Interviewer: Which surface of the target does this binder cover?

Designer: It covers a stretch of beta strands and the surrounding loops on a YbjN domain-containing protein from Actinomycetes. The surface is rich in acidic side chains, with tryptophans and other nonpolar residues among them. The 64-residue minibinder lays two helices across it.

Interviewer: The target sequence is: MTNTGGKATEQCWDEPWYRVRTDRFEASFLPSAGEDLDAVCNVDVEVRLTADGSRWSATMFTLAEVERLMKRWSQTGEELGGRYFWCSDGLIVRDPGIDNMTQVLAGMLDAGDFAQVLQRLDDE

The starting binder is: NAYERKMRRLRVHEAELIQKVLDRLEASGGRGLDAAIAAIERVQSRFAQKARRFTEQYIEELRQ

Predicted starting complex, target first:
Amino acid sequence: MTNTGGKATEQCWDEPWYRVRTDRFEASFLPSAGEDLDAVCNVDVEVRLTADGSRWSATMFTLAEVERLMKRWSQTGEELGGRYFWCSDGLIVRDPGIDNMTQVLAGMLDAGDFAQVLQRLDDE
Amino acid sequence: NAYERKMRRLRVHEAELIQKVLDRLEASGGRGLDAAIAAIERVQSRFAQKARRFTEQYIEELRQ
Repeated sequence: MTNTGGKATEQCWDEPWYRVRTDRFEASFLPSAGEDLDAVCNVDVEVRLTADGSRWSATMFTLAEVERLMKRWSQTGEELGGRYFWCSDGLIVRDPGIDNMTQVLAGMLDAGDFAQVLQRLDDE
Repeated sequence: NAYERKMRRLRVHEAELIQKVLDRLEASGGRGLDAAIAAIERVQSRFAQKARRFTEQYIEELRQ
């Protein structure tokens, strides 16, 4: 058995989505045009769980990217001049990259806190 | 107020994501127009759900 959770079995562009499938879920990322997938640091993801077909959203940031945004806002006046950061489905990760972000999502499923952190999307 | 700031942040976030889709369409020379439209609609649906939840939450807080 070569798939141990969080290890992608398939990755492909389905433009504009970058889709990553594991044995537990399919994550659909929306990176910026021309972005190096190993350097992705601010990206929206929709996750569909294999077990029940439910859909979930997160916005995944690196800590460095959060700092960069807050510094920018200190100059623009947004978000009380960058004195706080808020994103309703925000999830901060230490390291960039689609592979790392996929592993974090898988790890959260293993730890049992996925549904407490990601935002459930209604079926429409 | 805090509700207004949150709603503005959602609108900005939605616009940024739509721009990512448009930038990718431009980079492809316009190939995949139907897929880009579908992706934008999916983004808009997601953010409509988020906005609705914030609004319902705000209204419920006012009733207390």

What are the comparisons based on?

Designer: All structures and binding outcomes here are predictions from a modeled interface, not measurements. Each variant is made from the current lead, the best design so far, and compared with it.

Interviewer: What does G32L do?

Designer: The predicted effect is positive. Gly32, in binder helix 2, has no lasting contact with the target, whereas leucine rests against the target's Glu15. It may help by covering the nonpolar stem of that glutamate, and leucine also favors a helix more than glycine does. This variant becomes the current lead.

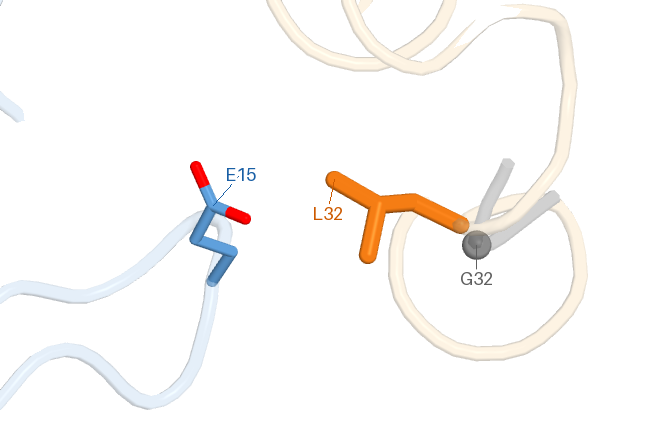
G32L beside target Glu15, with the old side chain in gray, the new one in orange and the target in blue. Here and below, any dashes link polar atoms that lie close in one sampled model; the text goes by what most predictions agree on, which may be fewer bonds.

Interviewer: How does L17A+R24H fare?

Designer: It scores above the lead, so both helix 1 swaps carry forward. Alanine gives up most of Leu17's contact with target Leu30 and Asp44. His24 keeps the arginine's place against target Trp13, Pro16 and Ala33, fits against Glu15 and Ser32 too, and replaces the salt bridge to Glu15 with a hydrogen bond. A compact ring may suit these loops, though neither swap can be credited alone.

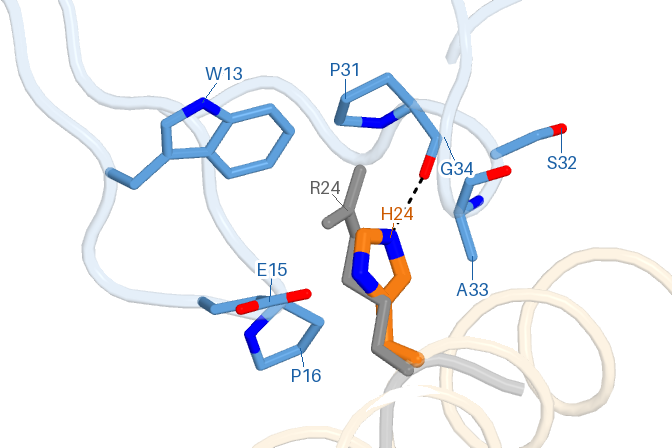
R24H among target Trp13, Glu15, Pro16, Pro31, Ser32 and Ala33.

Interviewer: What about R42Y+R46Y?

Designer: That pair is predicted to diminish binding and is dropped. In helix 2, Arg42 forms a salt bridge with target Glu46, and Arg46 does so with Asp44 and Asp89. The tyrosines offer hydrogen bonds to Glu46 and Asp89 but no charge. The cost could come from neutralizing position 42 or from accommodating bulky rings.

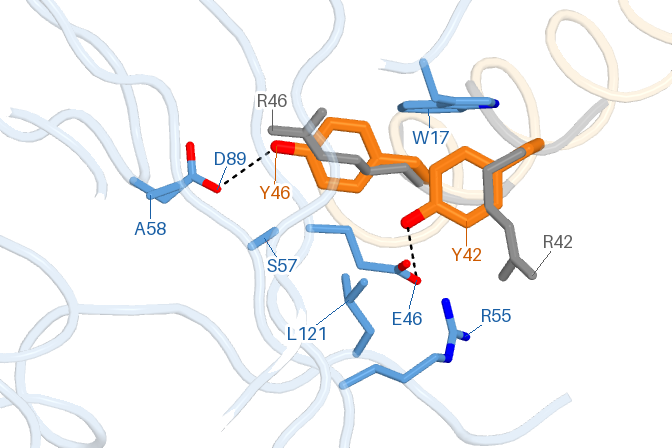
R42Y+R46Y with target Trp17, Glu46, Ser57, Asp89 and Leu121.

Interviewer: And R46I+F54L?

Designer: This variant is predicted to boost binding. Ile46 gives up the arginine's salt bridges and hydrogen bonds and instead meets target Leu121. Farther along helix 2, Leu54 lies against target Trp86, as the phenylalanine did. I infer that a nonpolar contact can serve at position 46 despite the nearby acids, but either swap could supply the gain. Both join the current lead.

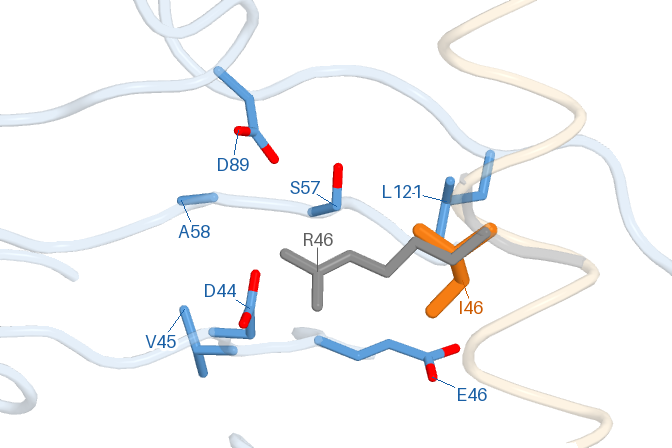
R46I with target Asp44, Ser57, Asp89 and Leu121.

Interviewer: What happens with Q49R?

Designer: The prediction is essentially unchanged. Gln49, in helix 2, lies against target Leu121 and Asp122 and hydrogen-bonds to the latter's backbone. Arginine exchanges those contacts for a salt bridge with target Asp123. That looks like an even trade, and the lead keeps glutamine.

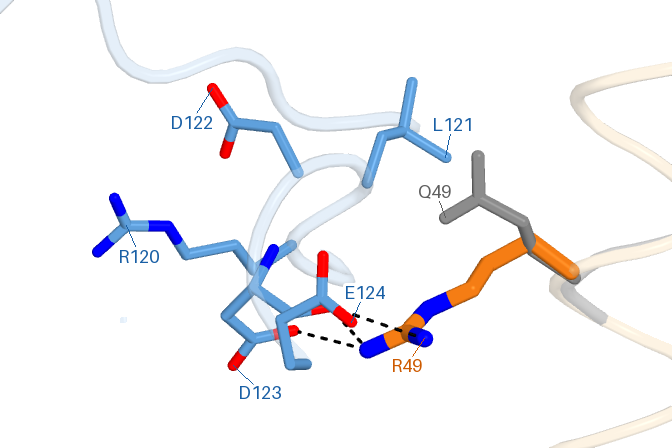
Q49R beside the target segment from Arg120 to Glu124.

Interviewer: How does R9M+L10S compare?

Designer: It scores below the current lead. In helix 1, Arg9 lies along target Trp73 and Trp86 while forming salt bridges with Glu78 and Glu79. Methionine still touches Trp73 and Glu79 but cannot pair with a charge, and Ser10 loses the leucine's contact with Trp86. Binder His13 also loses its hold on target Asp44 and Thr59. Any of these losses could contribute, and neither swap is kept.

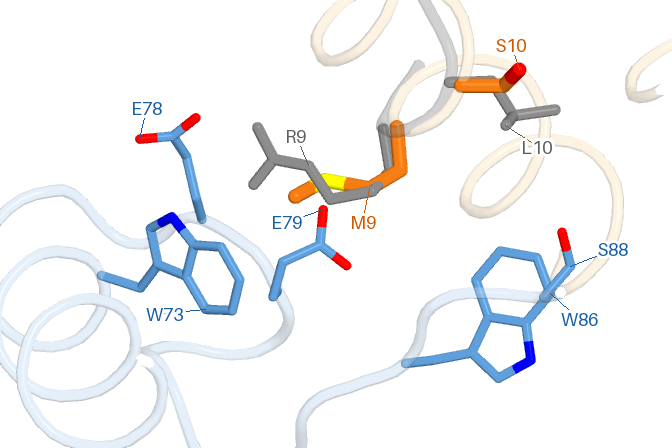
R9M+L10S with target Trp73, Glu78, Glu79 and Trp86.

Interviewer: What is the effect of D23E?

Designer: It is about neutral. Asp23, in helix 1, only grazes target Ala33, and the longer glutamate merely brushes Ser32 and Ala33. The charge is the same and no firm contact forms, so there seems little to gain. Asp23 stays.

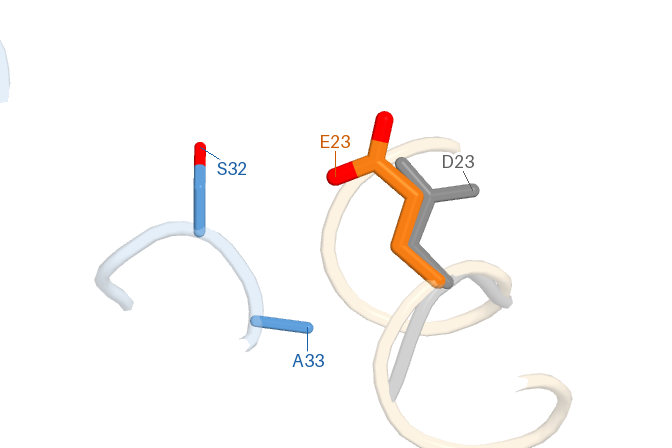
D23E near target Ser32 and Ala33.

Interviewer: And D23Y, at the same position?

Designer: It scores about level with the lead and is not adopted. Even a large aromatic ring makes only glancing contact with target Ala33, which suggests a tolerant position on the rim of the interface.

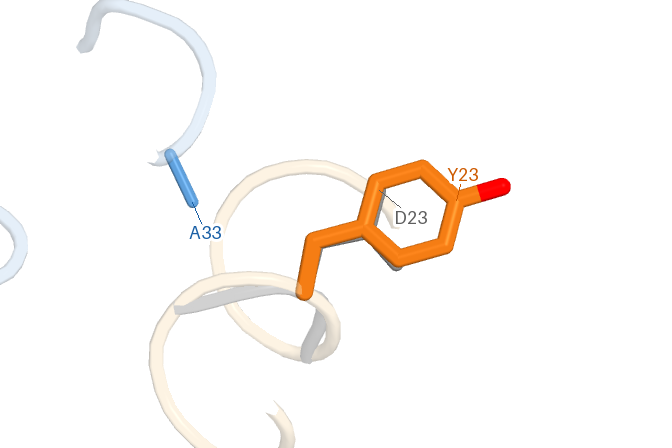
D23Y near target Ala33.

Interviewer: What comes of R31E+Q57E?

Designer: Predicted binding hardly moves. Neither helix 2 position has a sustained contact with the target, before or after. Extra negative charge might be unwelcome near this acidic surface, but these side chains are probably too far away to matter. The lead stands.

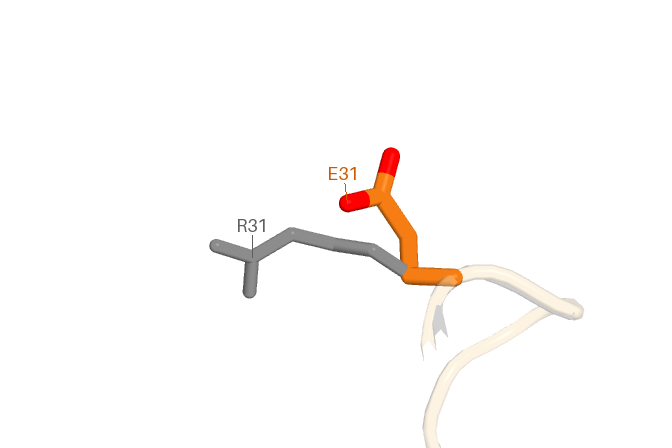
R31E, with no target residue close enough to be drawn.

Interviewer: How about R42K?

Designer: There is no appreciable change in the prediction. Like arginine, lysine leans on target Trp17 and forms a salt bridge with Glu46, while sitting near the like charge of Arg55. It adds a bridge to target Glu124 without evident benefit. Either long, positive side chain seems to serve, and the lead retains Arg42.

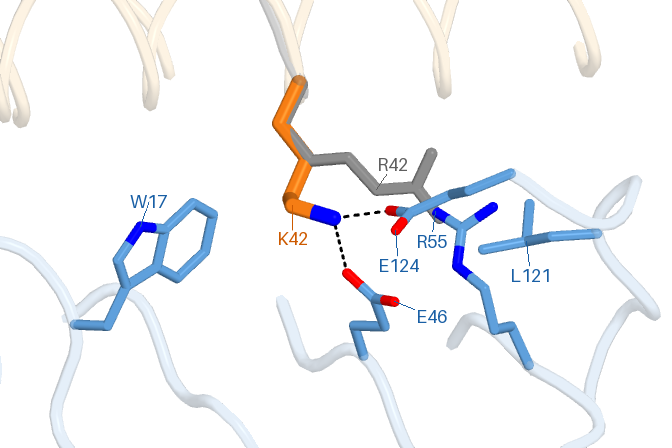
R42K with target Trp17, Glu46, Arg55 and Glu124.

Interviewer: Where does A17L+V43L land?

Designer: Roughly even with the current lead, so neither swap is taken up. Restoring Leu17 recovers contact with target Leu30 and Asp44, and Leu43 in helix 2 reaches Leu30 more fully than valine does. Elsewhere, contacts with target Trp17, Trp86 and Leu121 thin out, which may offset the added packing.

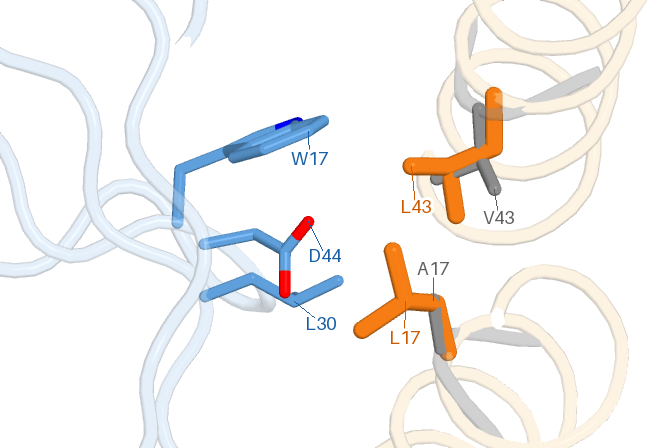
A17L+V43L with target Trp17, Leu30 and Asp44.

Interviewer: What does R9E+L10F do?

Designer: Its predicted effect is negative. Glu9 gains a hydrogen bond to target Tyr84, but it loses the arginine's salt bridges and tryptophan contacts and puts a negative charge beside target Glu79. Phe10 touches target Trp86, as leucine did. The charge reversal is the likelier cause, though it is not isolated. The lead stays as it is.

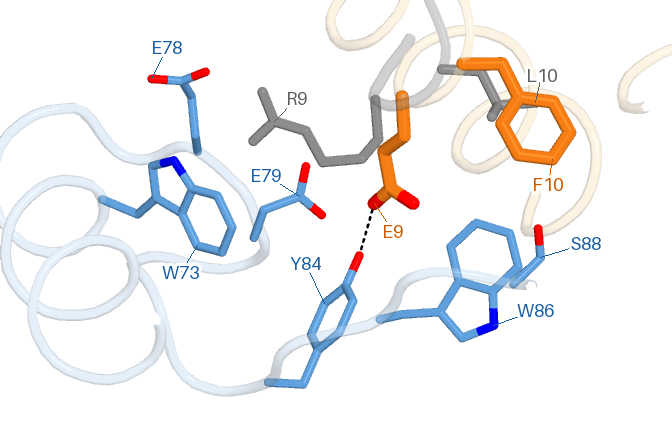
R9E+L10F with target Trp73, Glu78, Glu79, Tyr84 and Trp86.

Interviewer: And R9E+A35I?

Designer: This variant also scores below the lead and is set aside. Glu9 again sits by target Glu79, while position 35 in helix 2 only skims target Glu15 and Pro16, whether alanine or isoleucine. Predicted binding falls in each variant that removes Arg9, whatever the accompanying swap, so I infer that the arginine matters.

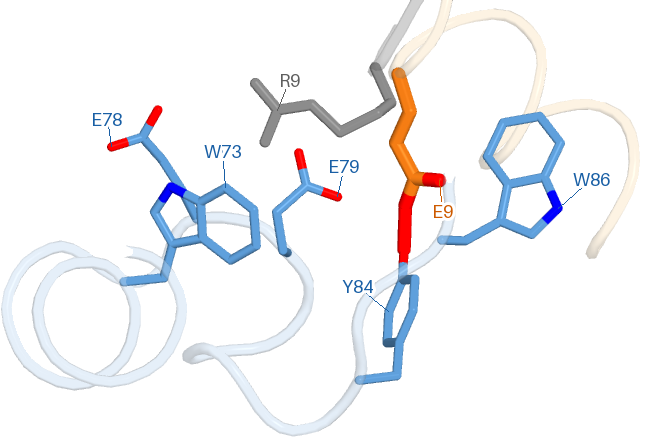
R9E with target Trp73, Glu78, Glu79, Tyr84 and Trp86.

Interviewer: What is predicted for A39W?

Designer: It is predicted to diminish binding sharply. Ala39, in helix 2, nestles against target Pro16 and Trp17. Tryptophan keeps those neighbors and reaches Glu15 as well, but binder Arg42 loses its contact with Trp17. The ring is probably too large for a spot where the helix comes so close to the target. Alanine remains.

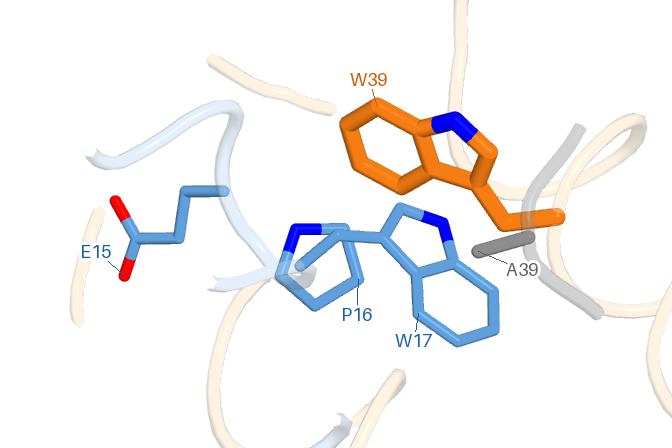
A39W against target Glu15, Pro16 and Trp17.

Interviewer: How does F47A+R53A turn out?

Designer: It scores much the same as the lead. In helix 2, Phe47 has only a faint contact with target Asp44 to lose. Arg53 lies against target Gln119 and hydrogen-bonds to the backbone of Arg120, and alanine gives up nearly all of that. These contacts appear dispensable, at least in this pairing, but the swaps are not carried forward.

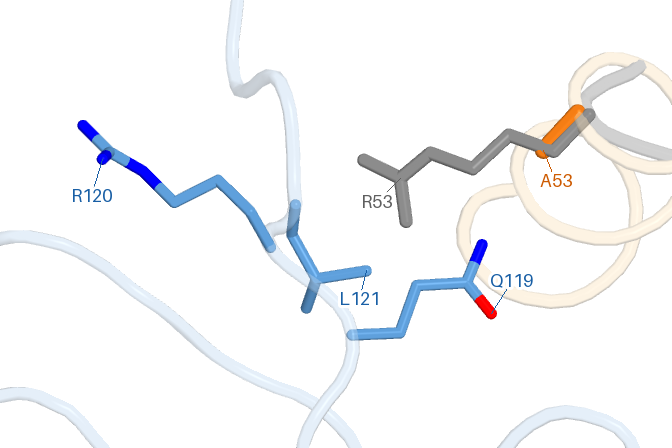
R53A beside target Gln119, Arg120 and Leu121.

Interviewer: What about K20I+V21Y?

Designer: The predicted effect is strongly negative, and the lead is unchanged. In helix 1, Lys20 hydrogen-bonds to the backbone of target Leu30 and Asn42, which isoleucine's side chain cannot do, and its contact with Ser32 goes too. Val21 fits against target Pro16 and Leu30, whereas tyrosine retains only Pro16. Lost hydrogen bonds, an ill-fitting ring or both could be responsible.

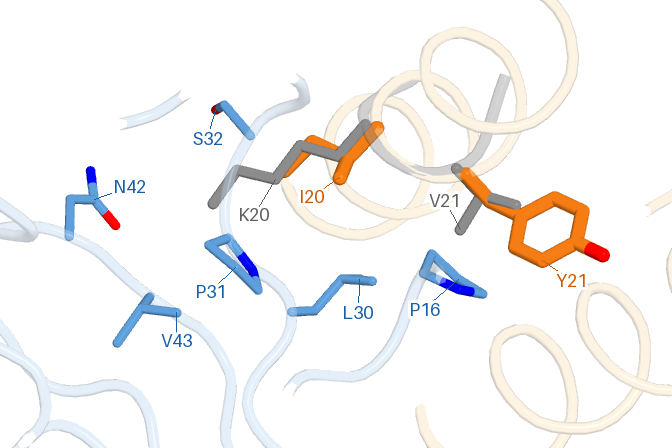
K20I+V21Y with target Pro16, Leu30, Ser32 and Asn42.

Interviewer: Which design ranks highest overall?

Designer: The one carrying L17A+R24H+G32L+R46I+F54L. It scores far above the start, and its interface is predicted with confidence.

Its sequence is: NAYERKMRRLRVHEAEAIQKVLDHLEASGGRLLDAAIAAIERVQSIFAQKARRLTEQYIEELRQ

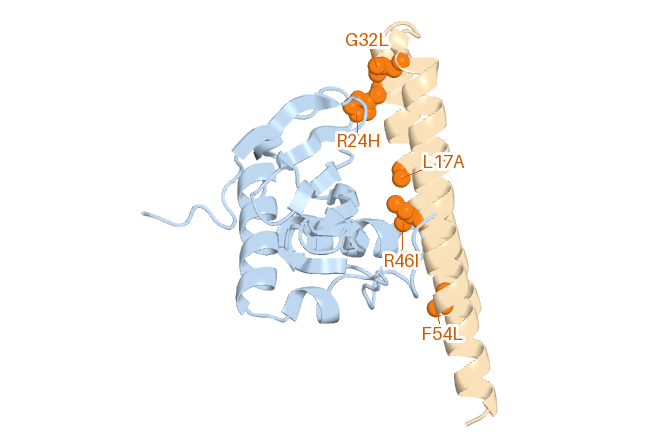
The whole final complex, with the target in pale blue, the binder in pale orange and the side chains that differ from the start as orange spheres.

Interviewer: So what does this target want from a binder?

Designer: On helix 1, the predictions favor arginine at position 9, long enough to lie along target Trp73 and Trp86 and charged to match Glu78 and Glu79, with nonpolar Leu10 beside it. They also favor a hydrogen-bond donor like Lys20, a compact nonpolar Val21, and His24 among the loops. That evidence comes from paired swaps, so each residue's share is uncertain. Binder His13 hydrogen-bonds to target Asp44, but no variant replaces it.

On helix 2, they favor leucine over glycine at 32, a small side chain at 39, and arginine or lysine at 42, facing target Glu46. Aliphatic residues at 46 and 54 do well together, against target Leu121 and Trp86. Binder positions 23, 31, 43, 47, 49, 53 and 57 tolerate the swaps described.

The changes to avoid, according to the predictions, are removing or reversing the charge at 9, putting tyrosines at both 42 and 46, and above all placing tryptophan at 39 or combining isoleucine at 20 with tyrosine at 21.